A phenylalanine on a β-strand is the only aromatic residue at this site on the target, a translation elongation factor from Microbacteriaceae (possibly a single domain of it).

Target sequence: MLALTPASVRSSFVNVSTRERNALVVPTDLAANDWDRLDYFGWRDPKAPLLGFVVAEIDGTPVGLQLRQAEQPTRSRPQCSWCADVTLPNDVVFFSARRAGKAGRAGNTVGTLLCANFECSRNVRRLDPPAYLGHDAAAARDRRIEALRTRLDSFFRDVRDGA

Starting minibinder, 67 residues: DFDRFLERNFERLAKRIHKEFLPGLRDFKDFKAKKGPDGSITFTSKDGKTQTFSRDDVRSLARIFLQ

Predicted starting complex, target first:
């Protein structure tokens, strides 16, 4: 994705109040990120660890979503709904997002199972050892990246535009 | 195929999703679950707050919880 600036990040959020937008803590050193290898950029609030944020390009425009992690009393390791990786040991948690606009003000939310520390772009770009000679690991990786982008795009549009 | 599967398994899947996730969302202690026309599931709390699981999430959870 294209590199984000602090101003573009803050203005991109579609499911926050003016107070929440102004209080948003944008990560420092955005220029140090490897933006070409990110399909979305995610972080947690430094003071409120259950509060998360993700930004992705939707039709060439940054769109940000505020998320809240569910408190999970039982240990089930579900599959991340975006990267669909079942082999990596990273945690997967349920995040909930208020819908944009009037629906969100009415208390309507949508959730997703998502990598707890936003590892999806890294997960899909791992090259597995070839299962046999002639296995095209790069084509398999490219399919995982495309699937990730399709699934995250669908979620962002559902929060922003969906009923 | 998936829509018919969801019709047959809706209550079982909704109860399992609640057990795994919604007790951690404090507002959903008492809830109602409805299947959406698009294959989503919406949980509604007593005070009218909602949480929706998309069709894709419902399908992924069904694979984990019901197979």
């Amino acid at each position: 994705m294209l590199a984000l600036t602090p101003a573009s990040v803050r203005s991109s959020f579609v499911n926050v109040s003016t107070r929440e937008r102004n209080a948003l803590v944008v990560p420092t050193d955005l220029a140090a990120n490897d933006w070409d290898r990110l399909d979305y950029f995610g972080w947690r609030d430094p003071k409120a660890p259950l509060l998360g944020f993700v930004v992705a390009e939707i039709d060439g425009t940054p769109v940000g979503l505020q998320l809240r992690q569910a408190e999970q009393p039982t240990r089930s390791r579900p599959q991340c709904s975006w990267c669909a990786d079942v082999t990596l040991p990273n945690d997967v948690v349920f995040f909930s997002a208020r819908r944009a606009g009037k629906a969100g003000r009415a208390g309507n939310t949508v959730g997703t199972l998502l990598c707890a520390n936003f590892e999806c772009s890294r997960n899909v770009r791992r090259l597995d050892p070839p299962a046999y000679l002639g296995h095209d690991a790069a084509a398999a990786r490219d399919r995982r990246i495309e699937a990730l982008r399709t699934r995250l795009d669908s979620f962002f549009r559902d929060v922003r535009d969906g009923a | 195929d998936f829509d018919r599967f969801l019709e047959r398994n809706f209550e079982r899947l909704a109860k399992r999703i609640h057990k795994e996730f919604l007790p951690g969302l404090r507002d959903f202690k008492d809830f109602k679950a409805k299947k959406g026309p698009d294959g989503s599931i919406t949980f509604t709390s007593k005070d009218g707050k909602t949480q929706t699981f998309s069709r894709d999430d419902v399908r992924s959870l069904a694979r984990i919880f019901l197979q």

Nothing here is measured; structures and binding effects alike are computational predictions. Each mutant is made from, and compared with, the best design so far, called the incumbent. All replacements are in the binder, and residues numbered 70 or higher belong to the target.

## Mutant 1

Problem: Does changing Gln51 to Val, in strand 3, make the starting design bind more tightly?

Solution: Yes, tighter binding is predicted. The starting design cannot be placed reliably on the target, whereas the mutant settles with Val51 grazing target Phe94, Thr109, Val110 and Gly111. Valine's β-branched side chain favors extended backbones and may steady the strand. This mutant becomes the incumbent.

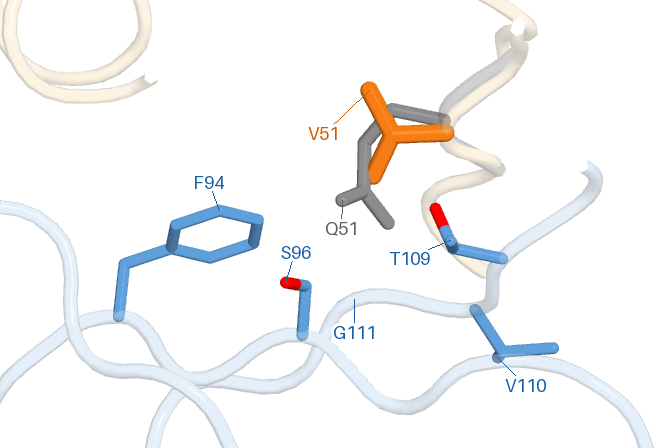
Gln51 to Val near target Phe94 and Thr109, with the old side chain gray, the new one orange and target residues blue. Only one of the repeated predictions is pictured each time, with dashes for its possible hydrogen bonds; only those that persist from model to model count as bonds in the text.

## Mutant 2

Problem: Leu25 to Ala, Lys49 to Arg, Ser60 to Ala and Leu61 to Asp: keep or toss?

Solution: Toss; predicted binding worsens. In the incumbent, loop residue Leu25 rests on target Ala70, and Leu61 of helix 2 on Leu113. The mutant has no dependable placement. A charge facing that leucine is a plausible cause, though it is not tested alone.

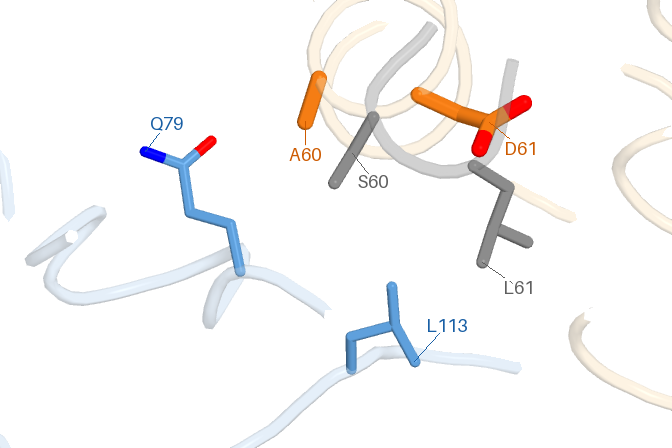
Ser60 to Ala and Leu61 to Asp, with target Gln79 and Leu113.

## Mutant 3

Problem: Suppose we change Asp57 to Asn in helix 2. What happens to binding?

Solution: Computed binding stays put. The amide keeps the hydrogen bond to target Ser81 and adds one to the Gly111 backbone, so the charge seems dispensable in this setting. The incumbent retains Asp57.

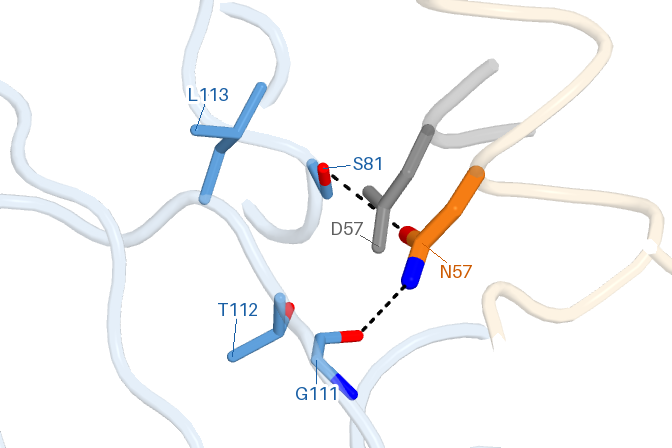
Asp57 to Asn, with target Ser81 and Gly111.

## Mutant 4

Problem: Do Lys19 to Leu, Phe21 to His, Val51 to Tyr and Ser60 to Arg make a weaker or stronger partner?

Solution: Far weaker, by prediction, with no clear binding arrangement. Polar histidine replaces a helix 1 ring that lies against target Thr74, Phe94 and Leu113, while two lightly contacting positions, 51 and 60, gain bulk. Lost nonpolar contact or crowding could be responsible. The incumbent stands.

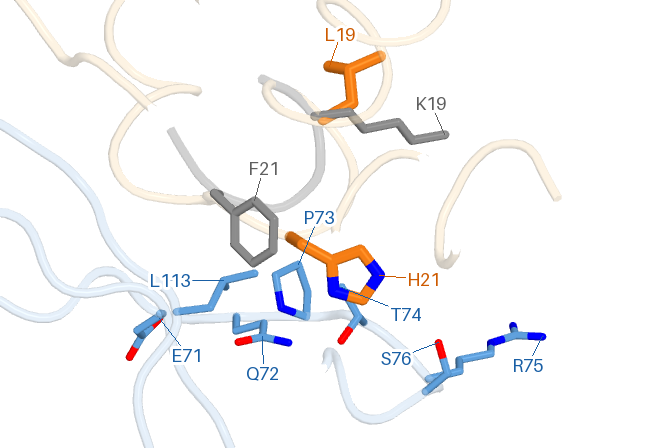
Phe21 to His and Lys19 to Leu, overlaid on the incumbent's placement, with target Thr74, Arg75 and Leu113.

## Mutant 5

Problem: What do Lys19 to Met, Thr50 to Ile and Val51 to His do to the strength of the complex?

Solution: They weaken it in the model, leaving the binder's position uncertain. The incumbent's Thr50 pairs its backbone with target Gly107 and Thr109 and hydrogen-bonds to Asn108. Isoleucine lacks the hydroxyl for that last bond, and histidine may suit the strand less than valine does. None is kept.

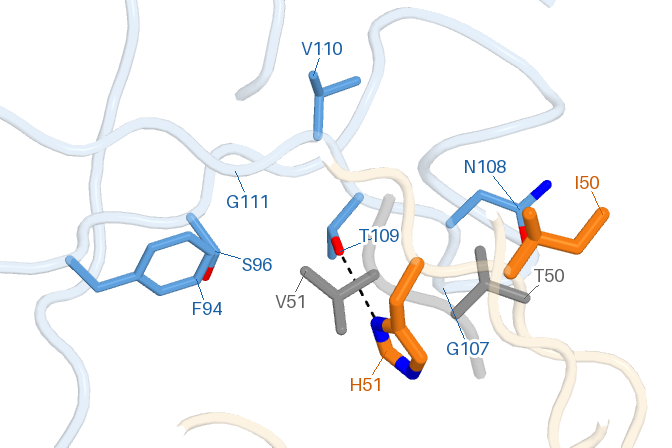
Thr50 to Ile and Val51 to His, with target Phe94 and Gly107 through Gly111.

## Mutant 6

Problem: Are Glu20 to Leu, Lys49 to Arg, Arg63 to Ser and Phe65 to Thr likely to harm binding?

Solution: No, they are predicted to be neutral. Positions 63 and 65 make no lasting contact before or after, Leu20 still brushes target Thr74, and Arg49 sits more loosely on Gly107. New contacts, binder Leu25 with Phe94 and Asp57 with Thr112, may offset small losses. The incumbent stays.

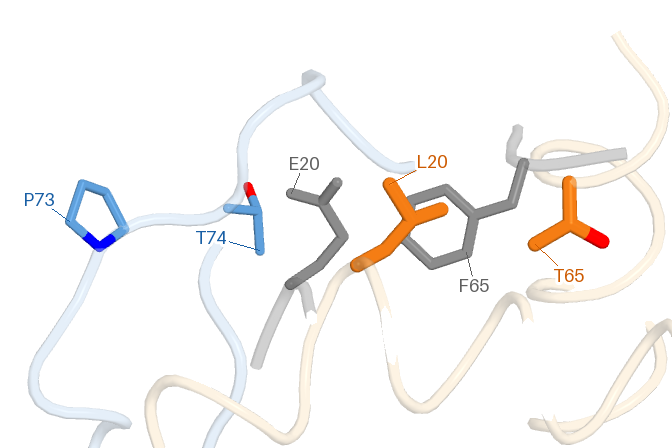
Glu20 to Leu and Phe65 to Thr, with target Pro73 and Thr74.

## Mutant 7

Problem: Does the Ser60 to Asn mutant bind more tightly than the incumbent?

Solution: Yes, it is predicted to bind much more tightly. Serine only skims target Gln79, whereas asparagine hydrogen-bonds to Ser81, and binder Asp57 now leans on Thr112. The longer amide probably spans a gap between helix 2 and this target loop. Asn60 is carried forward.

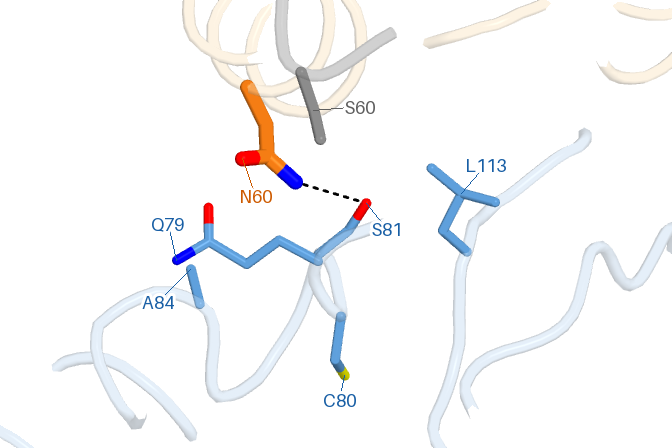
Ser60 to Asn, with target Gln79, Cys80 and Ser81.

## Mutant 8

Problem: Pro23 to His, in a loop: keep or toss?

Solution: Either; modelled binding is essentially unaffected. Proline's faint contact with target Gln72 disappears and histidine finds no regular partner, suggesting that this position contributes little. Pro23 remains.

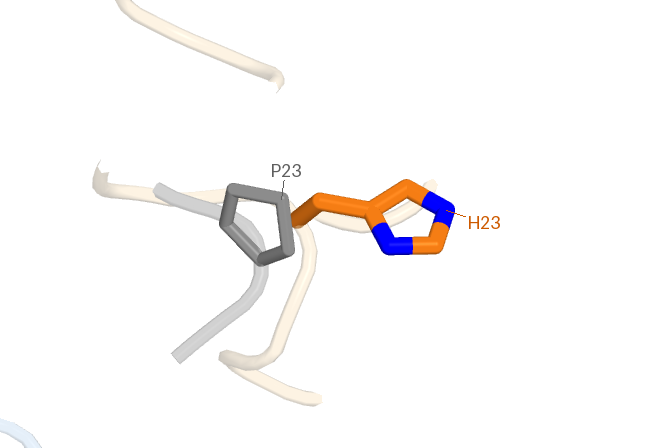
Pro23 to His, with no target residue near enough to draw.

## Mutant 9

Problem: Suppose we introduce Glu20 to Asp, Thr50 to Val, Phe53 to Tyr and Ile64 to Arg. What happens to binding?

Solution: Predicted binding falls sharply, and no reliable complex emerges. All four original residues engage the target: Glu20 hydrogen-bonds to Ser76 and Thr50 to Asn108, Phe53 covers Phe94 and Gly111, and Ile64 meets Gln79. Removing the Thr50 hydroxyl or adding polarity at 53 and 64 could each hurt. The incumbent holds.

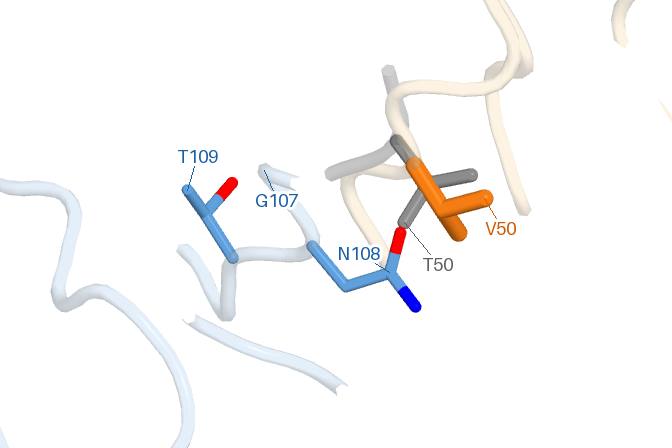
Thr50 to Val, with target Gly107, Asn108 and Thr109.

## Mutant 10

Problem: Do Phe21 to Leu, Thr52 to Ser, Phe53 to Leu and Ile64 to Val make a weaker or stronger partner?

Solution: Stronger, the prediction suggests. Ser52 preserves the backbone pairing with target Thr109 and Gly111 and adds a hydrogen bond to Arg99. Leu53 keeps the ring's contacts, Leu21 retains only Phe94, and Val64 shifts from Gln79 to Thr74 and Pro78.

Elsewhere, binder Asp57 gains a bond to the Leu113 backbone and Asn60 settles against Gln79, while Glu20 releases Ser76. Smaller side chains may let helix 2 seat more closely, but no single replacement can take the credit. All four are adopted.

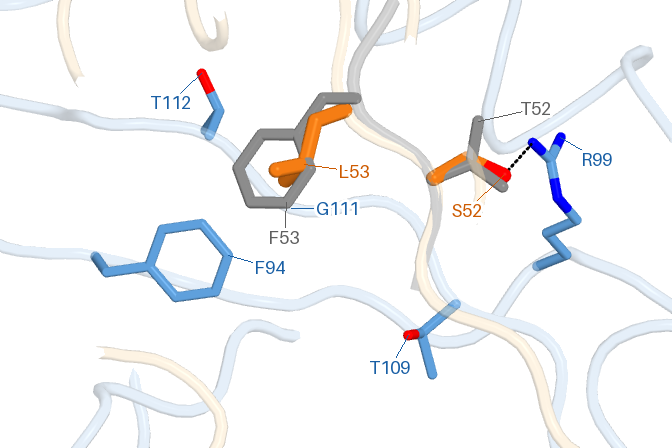
Thr52 to Ser and Phe53 to Leu, with target Phe94, Arg99 and Gly111.

## Mutant 11

Problem: What do Gly48 to Ser, Lys49 to Arg, Ser52 to Asn and Leu53 to His, all in strand 3, do to the complex?

Solution: They are computed to weaken it greatly. Asn52 keeps its backbone pairing but loses target Arg99, His53 holds Phe94 but leaves Gly111, and binder Asp57 parts from Thr112 and Leu113. Binder Lys19 also approaches the like-charged Arg75. Serine and leucine probably fit this stretch better, and the incumbent keeps both.

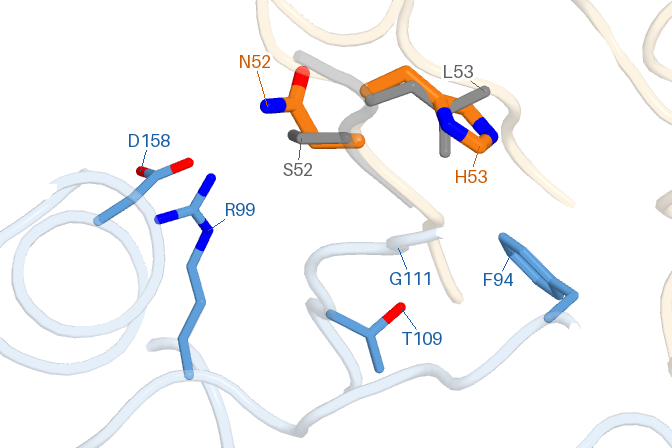
Ser52 to Asn and Leu53 to His, with target Phe94, Arg99 and Gly111.

## Mutant 12

Problem: Are Gly24 to Glu, Gly39 to Ser and Asp47 to Ser likely to harm binding?

Solution: No, they are expected to help. Loop positions 24 and 47 and strand 2 position 39 have no persistent target contact in either design, so contacts do not explain the gain. Replacing flexible glycines might stiffen the fold. All three join the incumbent.

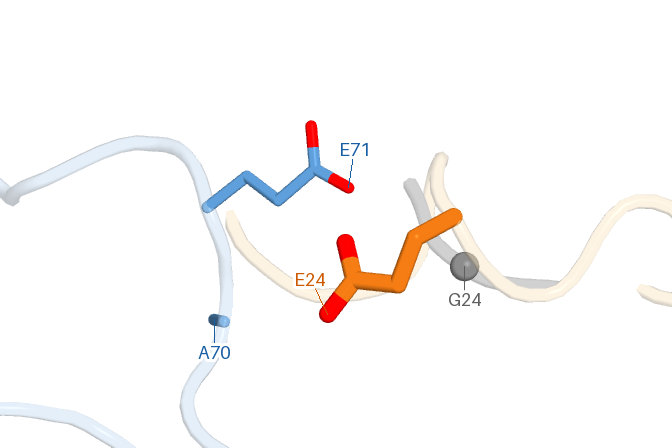
Gly24 to Glu, with target Ala70 and Glu71.

## Mutant 13

Problem: With Leu22 to Glu, Glu24 to Met, Leu53 to Phe and Asp57 to Asn, is binding tighter?

Solution: No; predicted binding is far weaker. Loop position 22 loses target Phe94, position 57 loses its bond to the Leu113 backbone, and binder Val64 leaves Thr74, although Met24 reaches Ala70. Since Phe53 and Asn57 are tolerated in earlier designs, the charged Glu22 is the leading suspect, though unproven. The incumbent is unchanged.

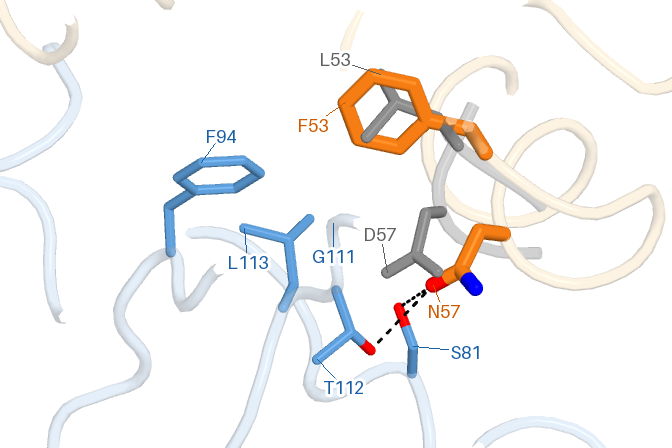
Asp57 to Asn and Leu53 to Phe, with target Ser81, Phe94 and Leu113.

## Mutant 14

Problem: Asp27 to Asn, Lys32 to Arg and Ser52 to Thr: keep or toss?

Solution: Toss; computed binding worsens. Positions 27 and 32 stay out of the interface, while Thr52 loses the bond to target Arg99, perhaps because its extra methyl redirects the hydroxyl. Binder Thr50 also trades a backbone bond with Asn108 for one with Gly107, and Val64 slips off Thr74.

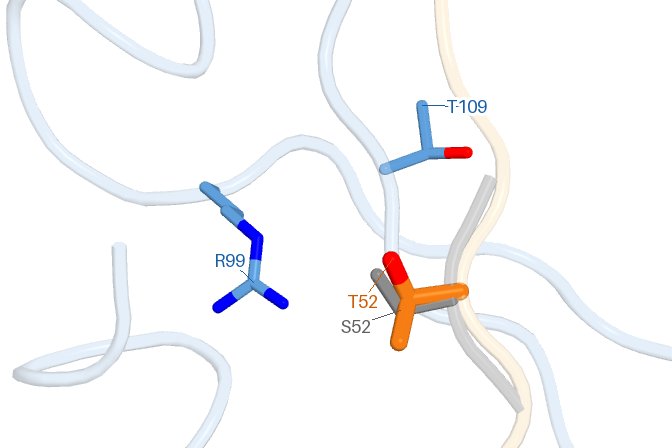
Ser52 to Thr, with target Arg99 and Thr109.

## Mutant 15

Problem: Suppose we introduce Leu21 to Arg, Thr50 to Asn, Asp56 to Ser and Val64 to Leu. What happens to binding?

Solution: Modelled binding drops steeply. Arg21 abandons target Phe94, and Ser56 cannot make aspartate's salt bridge from helix 2 to Arg151. Asn50 preserves most strand contacts, and Leu64 exchanges Thr74 for Ser76. The first two losses probably outweigh new contacts from binder Pro23 and Glu24. Nothing is adopted.

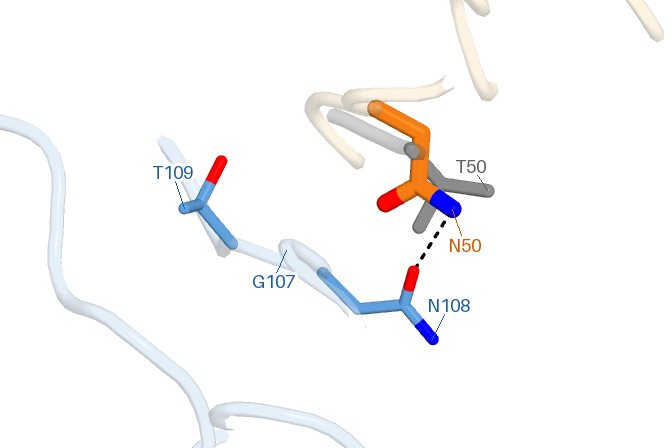
Thr50 to Asn, with target Gly107, Asn108 and Thr109.

## Mutant 16

Problem: Do Glu24 to Pro, Val51 to Gln and Val64 to Ala make a weaker or stronger partner?

Solution: Weaker, by prediction. Gln51 gains contact with target Phe94 and hydrogen bonds to Ser96 and Thr109, while Ala64 loses Thr74 but bonds to Ser76 through its backbone. Position 24 remains unengaged. These contacts do not readily explain the decline, although shedding water from glutamine may cost more than its bonds repay. The incumbent stays.

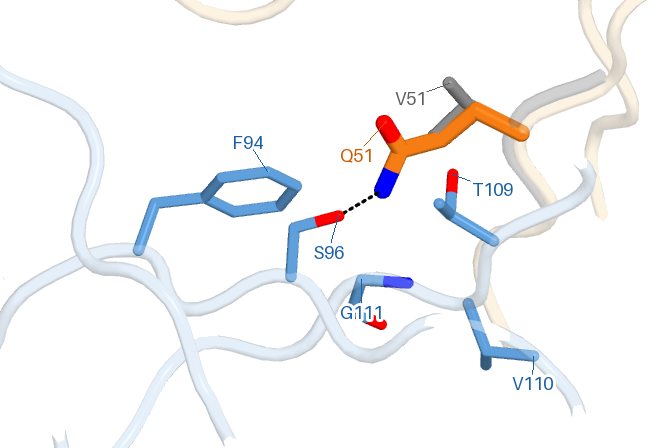
Val51 to Gln, with target Phe94, Ser96 and Thr109.

## What the target wants

The overall best is mutant 12, predicted to bind far better than the start. It carries Phe21 to Leu, Gly24 to Glu, Gly39 to Ser, Asp47 to Ser, Gln51 to Val, Thr52 to Ser, Phe53 to Leu, Ser60 to Asn and Ile64 to Val.

Final sequence: DFDRFLERNFERLAKRIHKELLPELRDFKDFKAKKGPDSSITFTSKSGKTVSLSRDDVRNLARVFLQ

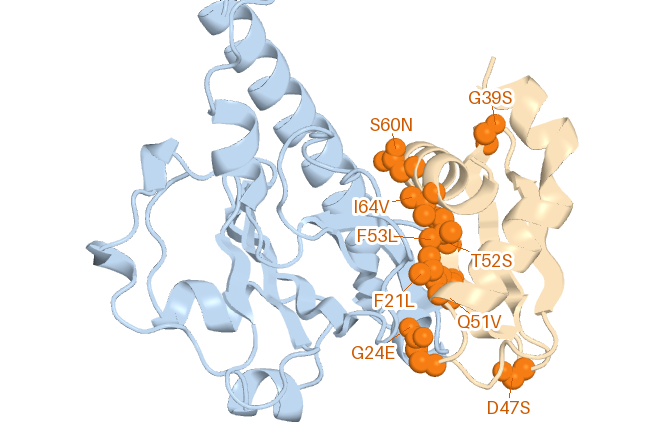
The final complex, with the target pale blue, the binder pale orange and side chains that differ from the start as orange spheres.

The predictions favor a binder strand paired with target Asn108 through Gly111. That strand does best with a hydrogen-bonding side chain at 50, valine at 51, a small hydroxyl at 52 for Arg99 and a nonpolar residue at 53, which joins Leu21 and Leu22 around target Phe94.

In helix 2, they favor an acid at 56 for target Arg151, hydrogen-bonding Asp57 and Asn60 for Ser81, and nonpolar Leu61 and Val64 against Leu113, Thr74 and Pro78. Only the gains from Val51 and Asn60 are isolated by single replacements.

With less certainty, the combined mutants argue against charge at binder positions 21, 22, 61 and 64, bulky or polar residues at 51, larger residues at 52, polar rings at 53 and purely nonpolar side chains at 50.